# Substitutions in a nanobody against the ferredoxin subunit of phenylpropionate dioxygenase

The target is the ferredoxin subunit of phenylpropionate dioxygenase.

Target sequence: MSEQWVCAGHAGALSEDTPIEFKRTDGVEIGIYRVGDEVYALENVCPHAYALLTQGFVDEGTVECPLHEAVFDIRTGECLKGPGGRALKQYAVRLAGEEIQIKVE

Starting nanobody, numbered sequentially along its chain: EVQLVESGGGLVQAGGSLRLSCAASGFAVSKSYIGWYRQAPGKQRVVVASINKRGVTLYPDSVKGRFTISRDNAKNTVYLQMNSLKPEDTAVYYCAKRDMYGGEHYQHWGQGTQVTVSS

Here is the predicted structure of the unmutated complex.
Amino acid sequence: MSEQWVCAGHAGALSEDTPIEFKRTDGVEIGIYRVGDEVYALENVCPHAYALLTQGFVDEGTVECPLHEAVFDIRTGECLKGPGGRALKQYAVRLAGEEIQIKVE
Amino acid sequence: EVQLVESGGGLVQAGGSLRLSCAASGFAVSKSYIGWYRQAPGKQRVVVASINKRGVTLYPDSVKGRFTISRDNAKNTVYLQMNSLKPEDTAVYYCAKRDMYGGEHYQHWGQGTQVTVSS
């Protein structure tokens, strides 16, 4: 269980302009992003109000909440701009062939 | 030059409907992140609808189910359909294109169109 990886999508569906939304079976919502040759997974619910960050403005390694002006660094989850707030939680993600995988824990 | 021109505002009775238009030039709406915002007197400008580059739309709870953003790529125009209007929807409505310049988030704003909802 603690070492388990689950499928979160197909690598071909992921690009710098097209993040992927993944919801774990326990209800946690995760956004998956590509920046260069790397993939990243972050908490997908905006800390300020319920809105999915993957539905917002994604460009140049950042994502902006669609309902607020909060901007986050995709690589680190840190809040870069906007009405202050905590960093987004980061999740372990990997590419296994054409499959995107998220670590359960 | 990026330009956005809102139209379609006016006076409407509560419960009525309006469709706002945002005519865009200097960029393609089909490949852009565009939002509708409103600013009531003495209040901050707030988002009421957005459409991202993939066509995904999002609304705050205050207007969800009543407002619909859409785009017509052939006319390079974005619309806001507003139904079941309430007096608290009275505001100047703006469309804006979100962009990035030198690592900074930037918005291109239109001039706005007044919507007044009478009770």

None of these binders was made or tested; all structures and effects on binding are predictions.

## Leu58→Pro and Asp99→Phe

The first variant changes the binder's Leu58 in CDR2 and Asp99 in CDR3. Neither has known contacts, because the starting design cannot be placed reliably on the target. The pair is predicted to be strongly beneficial, and both substitutions carry forward.

Pro58 rests on target Pro66, while Phe99 only grazes target Phe57. Removing a negative charge near an acidic surface may help, but the two effects cannot be separated.

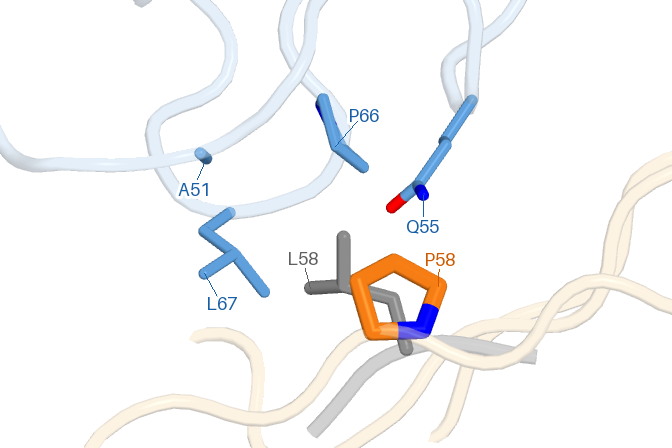
Leu58→Pro beside target Ala51, Gln55, Pro66 and Leu67, with the old side chain gray, the new one orange and the target's residues blue. The close-ups each come from a single predicted structure, whose polar contacts are dashed; some don't hold up in repeat predictions, and the text doesn't count them.

## Tyr33→Leu, Pro58→Phe and Met100→Arg

In the best design so far, Tyr33 of CDR1 lies against target Gly56 and Phe57, Pro58 against target Pro66, and Met100 against target Phe57, Asp59 and Glu60. The variant replacing all three is far inferior by the score and is dropped. No dependable complex emerges, so contacts cannot show which substitution is responsible.

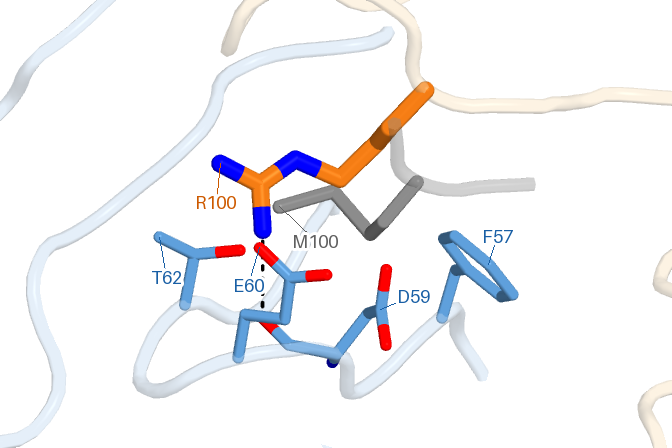
Met100→Arg with target Phe57, Asp59, Glu60 and Thr62.

## Pro58→Phe

Here only the binder's Pro58, which touches target Pro66, changes. The substitution is predicted to be highly advantageous and is kept.

Phe58 spans target Ala51, Pro66 and Leu67, and its ring probably covers this nonpolar patch more fully than proline can. Other contacts shift too: binder Tyr33, for example, gains a hydrogen bond to the backbone of target Gln55.

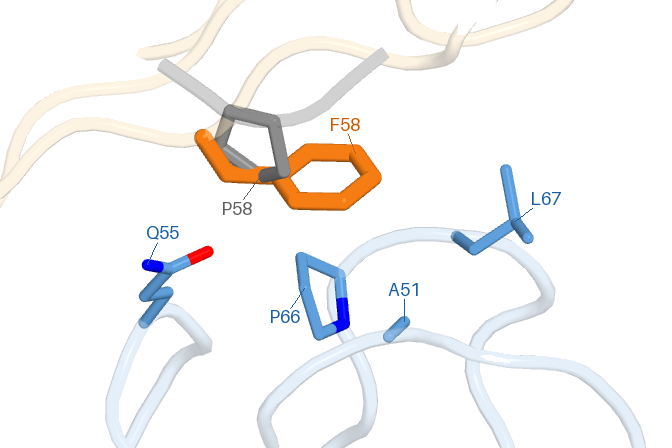
Pro58→Phe with target Ala51, Pro66 and Leu67.

## Tyr33→Ala, Val56→Ser and Gln107→Arg

Besides making that bond, binder Tyr33 covers target Gly56 and Phe57. Val56 leans on target Gln55, and Gln107 brushes target Glu69. Changing them together is predicted to be deleterious, and none is retained.

Ala33 touches only target Phe57, and Ser56 makes little contact. Arg107 forms salt bridges with target Glu64 and Glu69, but these apparently do not make up for the lost packing.

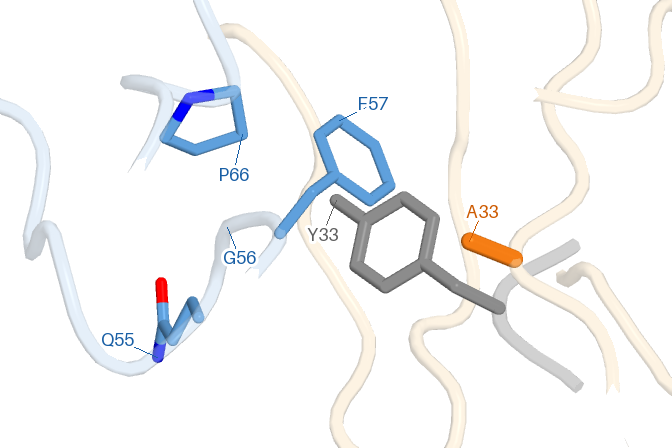
Tyr33→Ala with target Gln55, Gly56 and Phe57.

## Met100→Arg

The binder's Met100 lies across target Phe57, Asp59 and Glu60. On its own, arginine here is predicted to be severely damaging, so methionine stays.

Arg100 forms a salt bridge and a backbone hydrogen bond with target Glu60 but leaves target Phe57, and binder Tyr33 and Arg54 each lose a hydrogen bond. In this setting, the added charge pair seems not to repay those losses.

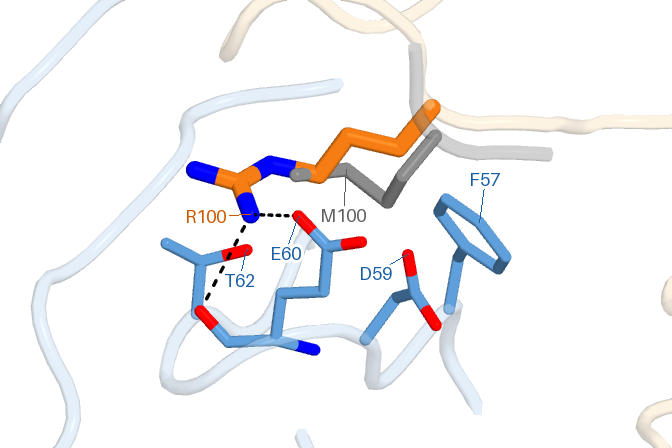
Met100→Arg near target Phe57, Asp59 and Glu60.

## Arg54→Gln, Arg98→Met and Gly103→Asn

Binder Arg54 hydrogen-bonds to the backbone of target Ala13 and Pro19, Arg98 pairs with target Glu64 and Glu69, and Gly103 skims target Glu60. By the score, this variant is far inferior, and it is set aside.

Gln54 keeps only a contact with target Thr18, Met98 keeps only target Phe57, and Asn103 adds nothing. Losing Arg98's salt bridges is a plausible cause, though it is not isolated.

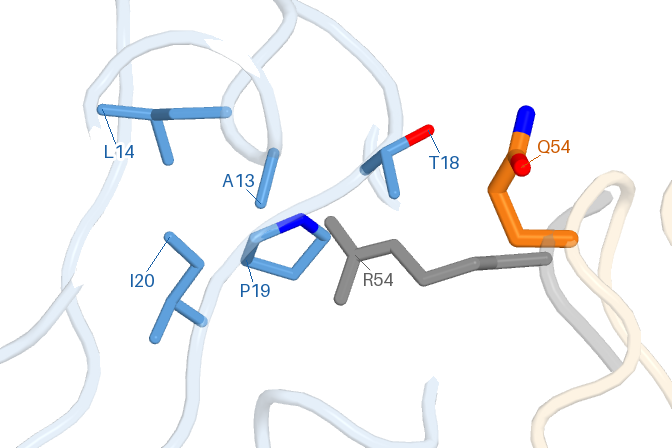
Arg54→Gln with target Ala13, Thr18 and Pro19.

## Tyr33→Ile and Val56→Gln

Both binder residues meet target Gln55, and Tyr33 also covers target Gly56 and Phe57. The substitutions are predicted to be strongly deleterious and are discarded. The nanobody no longer settles into a clear position, perhaps because branched isoleucine fits poorly where a flat ring lay, though glutamine may contribute.

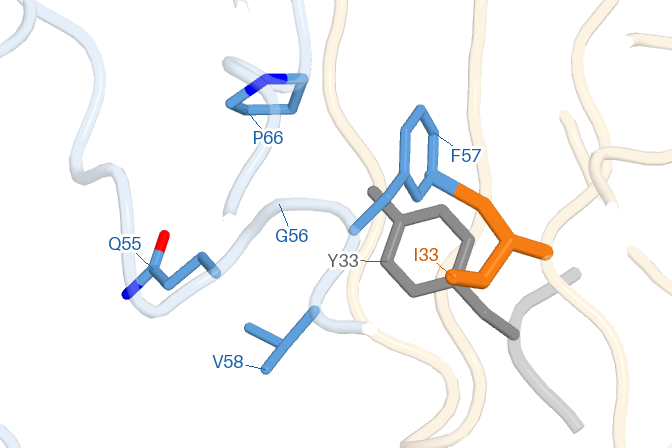
Tyr33→Ile with target Gln55, Gly56 and Phe57.

## Arg54→Val, Val56→His and Glu104→Gln

Binder Arg54 bonds to the target's backbone, Val56 touches target Gln55, and Glu104 forms a salt bridge with target Lys81. The variant is inferior by the score, leaving the best design so far unchanged.

His56 still meets target Gln55, but Val54 touches only target Thr18 and Gln104 has no lasting partner. The missing polar contacts may account for the decline.

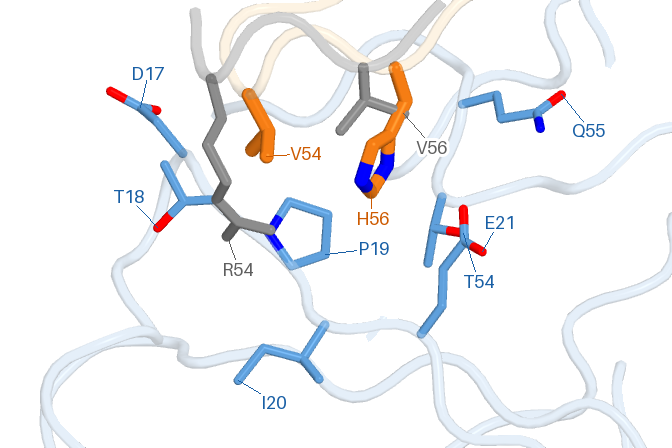
Arg54→Val and Val56→His with target Thr18, Pro19, Thr54 and Gln55.

## Arg54→Asn, Phe58→Val and His105→Tyr

Along with binder Arg54's backbone bonds and Phe58's nonpolar contacts, this variant alters His105, which packs against target Phe57, Glu64 and Val71 and hydrogen-bonds to target Thr62 and Glu64. The combination is predicted to be very damaging and is not kept.

Asn54 bonds to target Asp17 and Thr18 instead, Val58 no longer reaches target Ala51, and Tyr105 lacks the bond to target Glu64. Poorer coverage of the nonpolar patch is one likely cost.

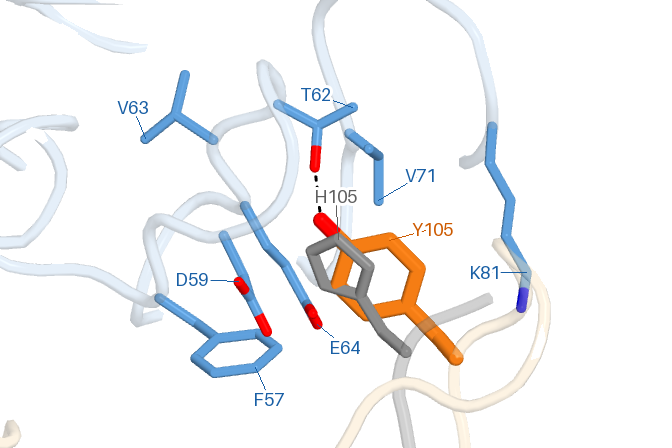
His105→Tyr with target Phe57, Thr62, Glu64 and Val71.

## Phe58→Ser and Met100→Arg

Binder Phe58 covers target Ala51, Pro66 and Leu67, while Met100 lies on target Phe57, Asp59 and Glu60. Their joint replacement is far inferior by the score and is dropped.

Ser58 gives up target Ala51, and Arg100 again pairs with target Glu60. A small polar residue probably suits the patch poorly, although the arginine substitution is costly even alone.

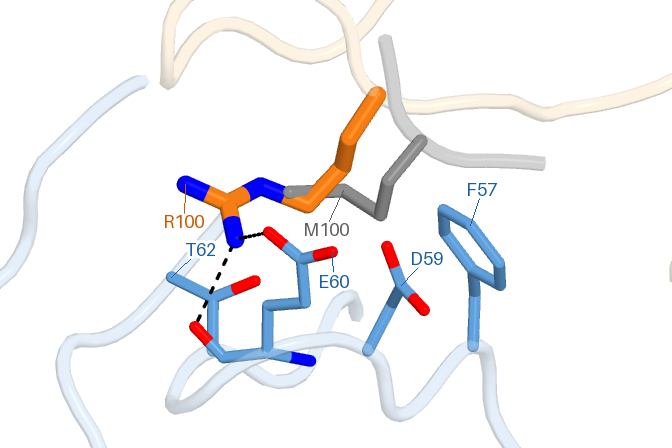
Met100→Arg alongside target Phe57, Asp59 and Glu60.

## Tyr33→Leu, Arg54→His and Phe58→Tyr

The binder's Tyr33 and Arg54 both hydrogen-bond to the target's backbone, and its Phe58 sits on the nonpolar patch. These substitutions are predicted to be highly deleterious, and none carries forward. The modelled complex is too uncertain to give contacts, as it is in the earlier variants with leucine or isoleucine at binder position 33.

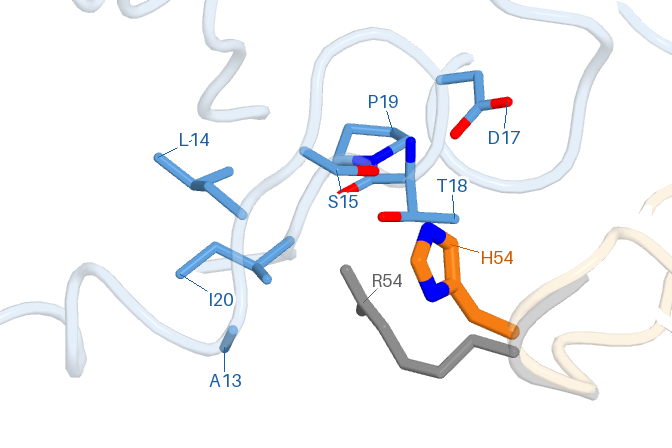
Arg54→His, laid onto the earlier design's pose, with target Ala13, Asp17, Thr18 and Pro19.

## Phe58→Tyr and Gly103→Tyr

Binder Phe58 rests on target Ala51, Pro66 and Leu67, whereas Gly103 hardly reaches target Glu60. Tyrosine at both sites is predicted to be severely damaging and is rejected.

No reliable placement remains. The hydroxyl may be unwelcome on the nonpolar patch, or a bulky residue in place of glycine may distort CDR3.

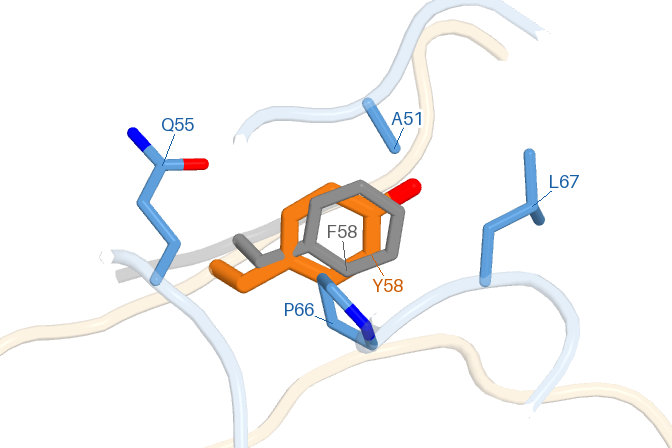
Phe58→Tyr with target Ala51, Pro66 and Leu67.

## Phe58→Met and Met100→Tyr

The binder's Phe58 occupies the patch around target Pro66, and its Met100 spans target Phe57, Asp59 and Glu60. By the score the variant is far inferior, so both residues stay.

Each new side chain touches the same target residues as the old one, so these contacts do not explain the result. Hydrogen bonds lost by binder Tyr33 and Arg54 hint at a shifted fit.

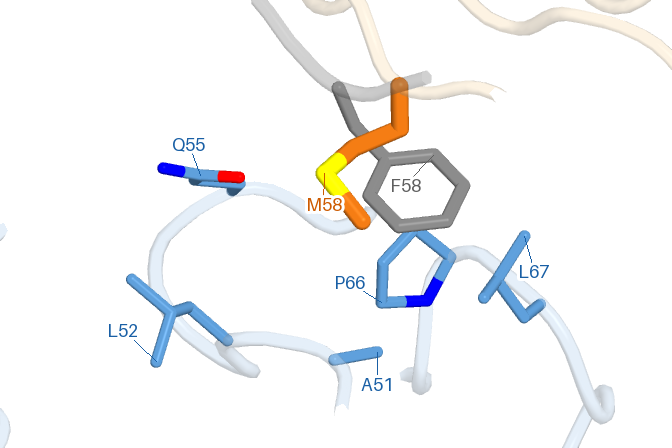
Phe58→Met with target Ala51, Pro66 and Leu67.

## Arg54→Asn, Met100→Arg and His105→Ile

Binder Arg54 bonds to the backbone of target Ala13 and Pro19, Met100 covers target Phe57, Asp59 and Glu60, and His105 bonds to target Thr62 and Glu64. Together the substitutions are predicted to be beneficial, and this becomes the best design so far.

Arg100 now forms salt bridges with both Asp59 and Glu60 of the target, and hydrogen-bonds to its Thr62 and the backbone of its Asp59. Ile105 lies against target Phe57 and Glu64, Asn54 touches target Thr18, and binder Lys53 gains target Phe57 and Asp59.

Removing histidine may free target Thr62 for arginine, which would explain why Arg100 fares poorly in variants that keep His105. This is an inference, and no single substitution can take the credit.

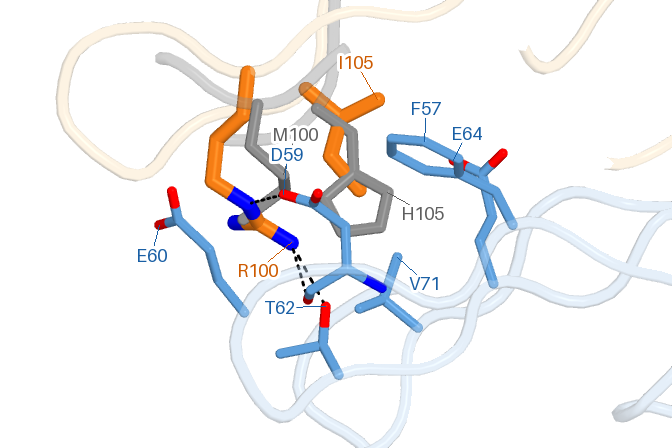
Met100→Arg and His105→Ile with target Phe57, Asp59, Glu60, Thr62 and Glu64.

## Thr57→Pro

The binder's Thr57 makes only glancing contact with target Gln55. Proline is predicted to be neutral and is not adopted. Its contact is just as faint, so despite added contacts from binder Asn52 and Lys53, this side chain probably contributes little.

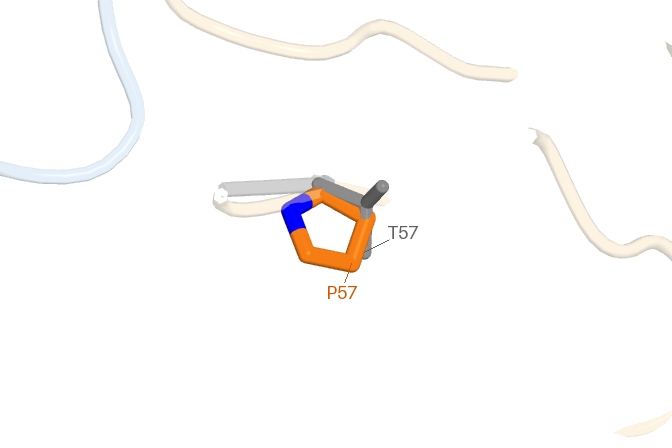
Thr57→Pro, with no target residue close enough to be drawn.

## Tyr33→Phe and Ile105→Phe

Binder Tyr33 lies on target Gly56 and Phe57, and Ile105 on target Phe57 and Glu64. With two phenylalanines, the variant is inferior by the score and is set aside.

Phe33 preserves the tyrosine's contacts, but Phe105 trades target Glu64 for Val71, and binder Arg100 loses its salt bridge to target Asp59. A ring at binder position 105 may hinder that arginine, though the missing hydroxyl could also matter.

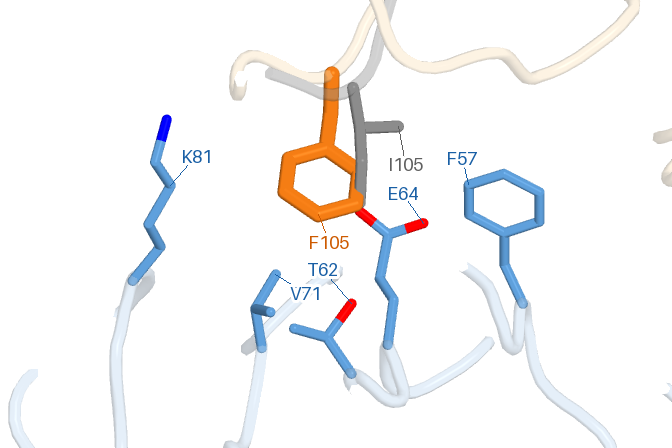
Ile105→Phe with target Phe57, Glu64 and Val71.

## Tyr33→Leu and Lys53→Arg

Binder Tyr33 and Lys53 both touch target Phe57, and the lysine also forms salt bridges with target Asp17 and Asp59. The pair of substitutions is predicted to be strongly damaging and is dropped.

The binding geometry becomes uncertain. Leu33 is suspect because every variant carrying it behaves this way, but the bulkier arginine may share the blame.

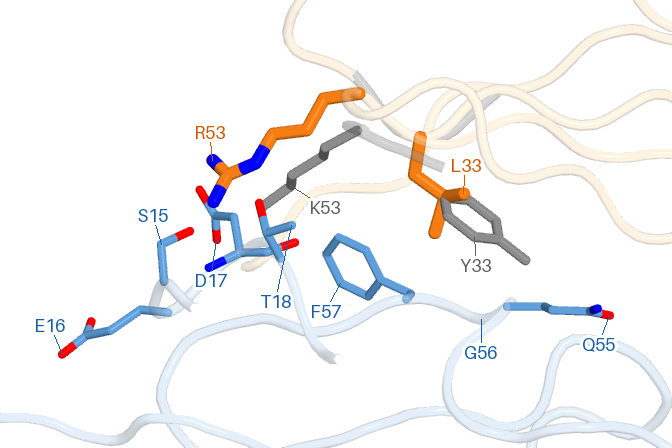
Lys53→Arg and Tyr33→Leu, laid onto the earlier design's pose, with target Asp17, Gly56 and Phe57.

## Phe58→Gly

This substitution removes the binder ring that covers target Ala51, Pro66 and Leu67. It is predicted to be severely deleterious, and phenylalanine stays. No trustworthy complex remains, which suggests that the ring anchors the nanobody, although glycine may also loosen the backbone.

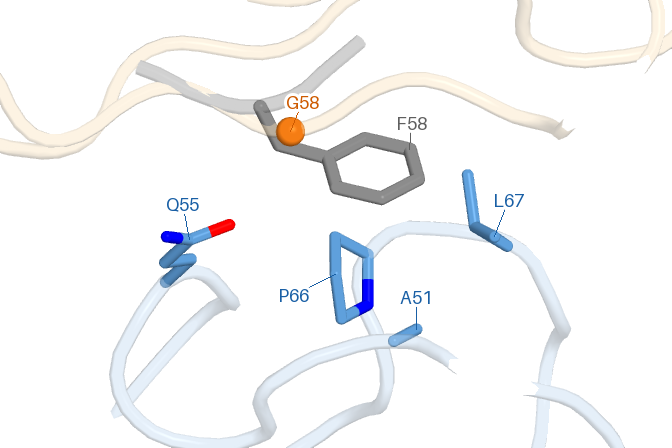
Phe58→Gly with target Ala51, Pro66 and Leu67.

## What this target wants from a binder

The best design overall carries Arg54→Asn, Leu58→Phe, Asp99→Phe, Met100→Arg and His105→Ile. It is far superior to the start by the score, and its interface is predicted with confidence.

Final sequence: EVQLVESGGGLVQAGGSLRLSCAASGFAVSKSYIGWYRQAPGKQRVVVASINKNGVTFYPDSVKGRFTISRDNAKNTVYLQMNSLKPEDTAVYYCAKRFRYGGEIYQHWGQGTQVTVSS

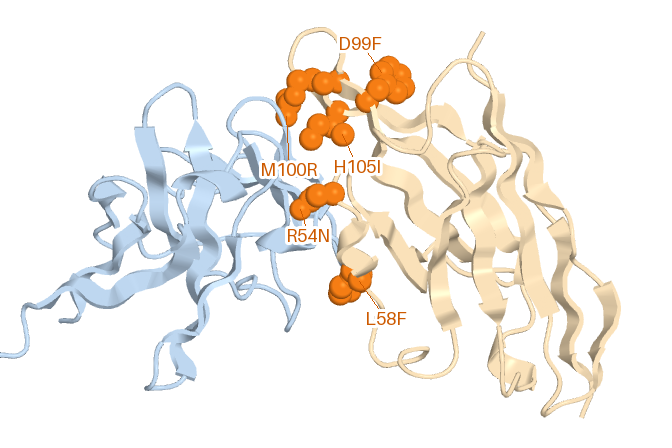
The whole final complex, with the target pale blue, the binder pale orange and the side chains that differ from the start as orange spheres.

The predictions favor two aromatic residues on the binder: Phe58 on target Ala51, Pro66 and Leu67, and Tyr33 on target Gly56 and Phe57. Single substitutions support Phe58, whereas the case for Tyr33 rests on combined changes.

They also favor well-placed positive charges, with binder Lys53 facing target Asp17 and Asp59, Arg98 facing target Glu64 and Glu69, and Arg100 facing target Asp59 and Glu60. Arg100 is favored only together with the binder's Asn54 and nonpolar Ile105, so an extra salt bridge is no guarantee of improvement.

On these predictions, avoid small or polar side chains at binder position 58, aliphatic ones at 33, and removal of the charge at 98.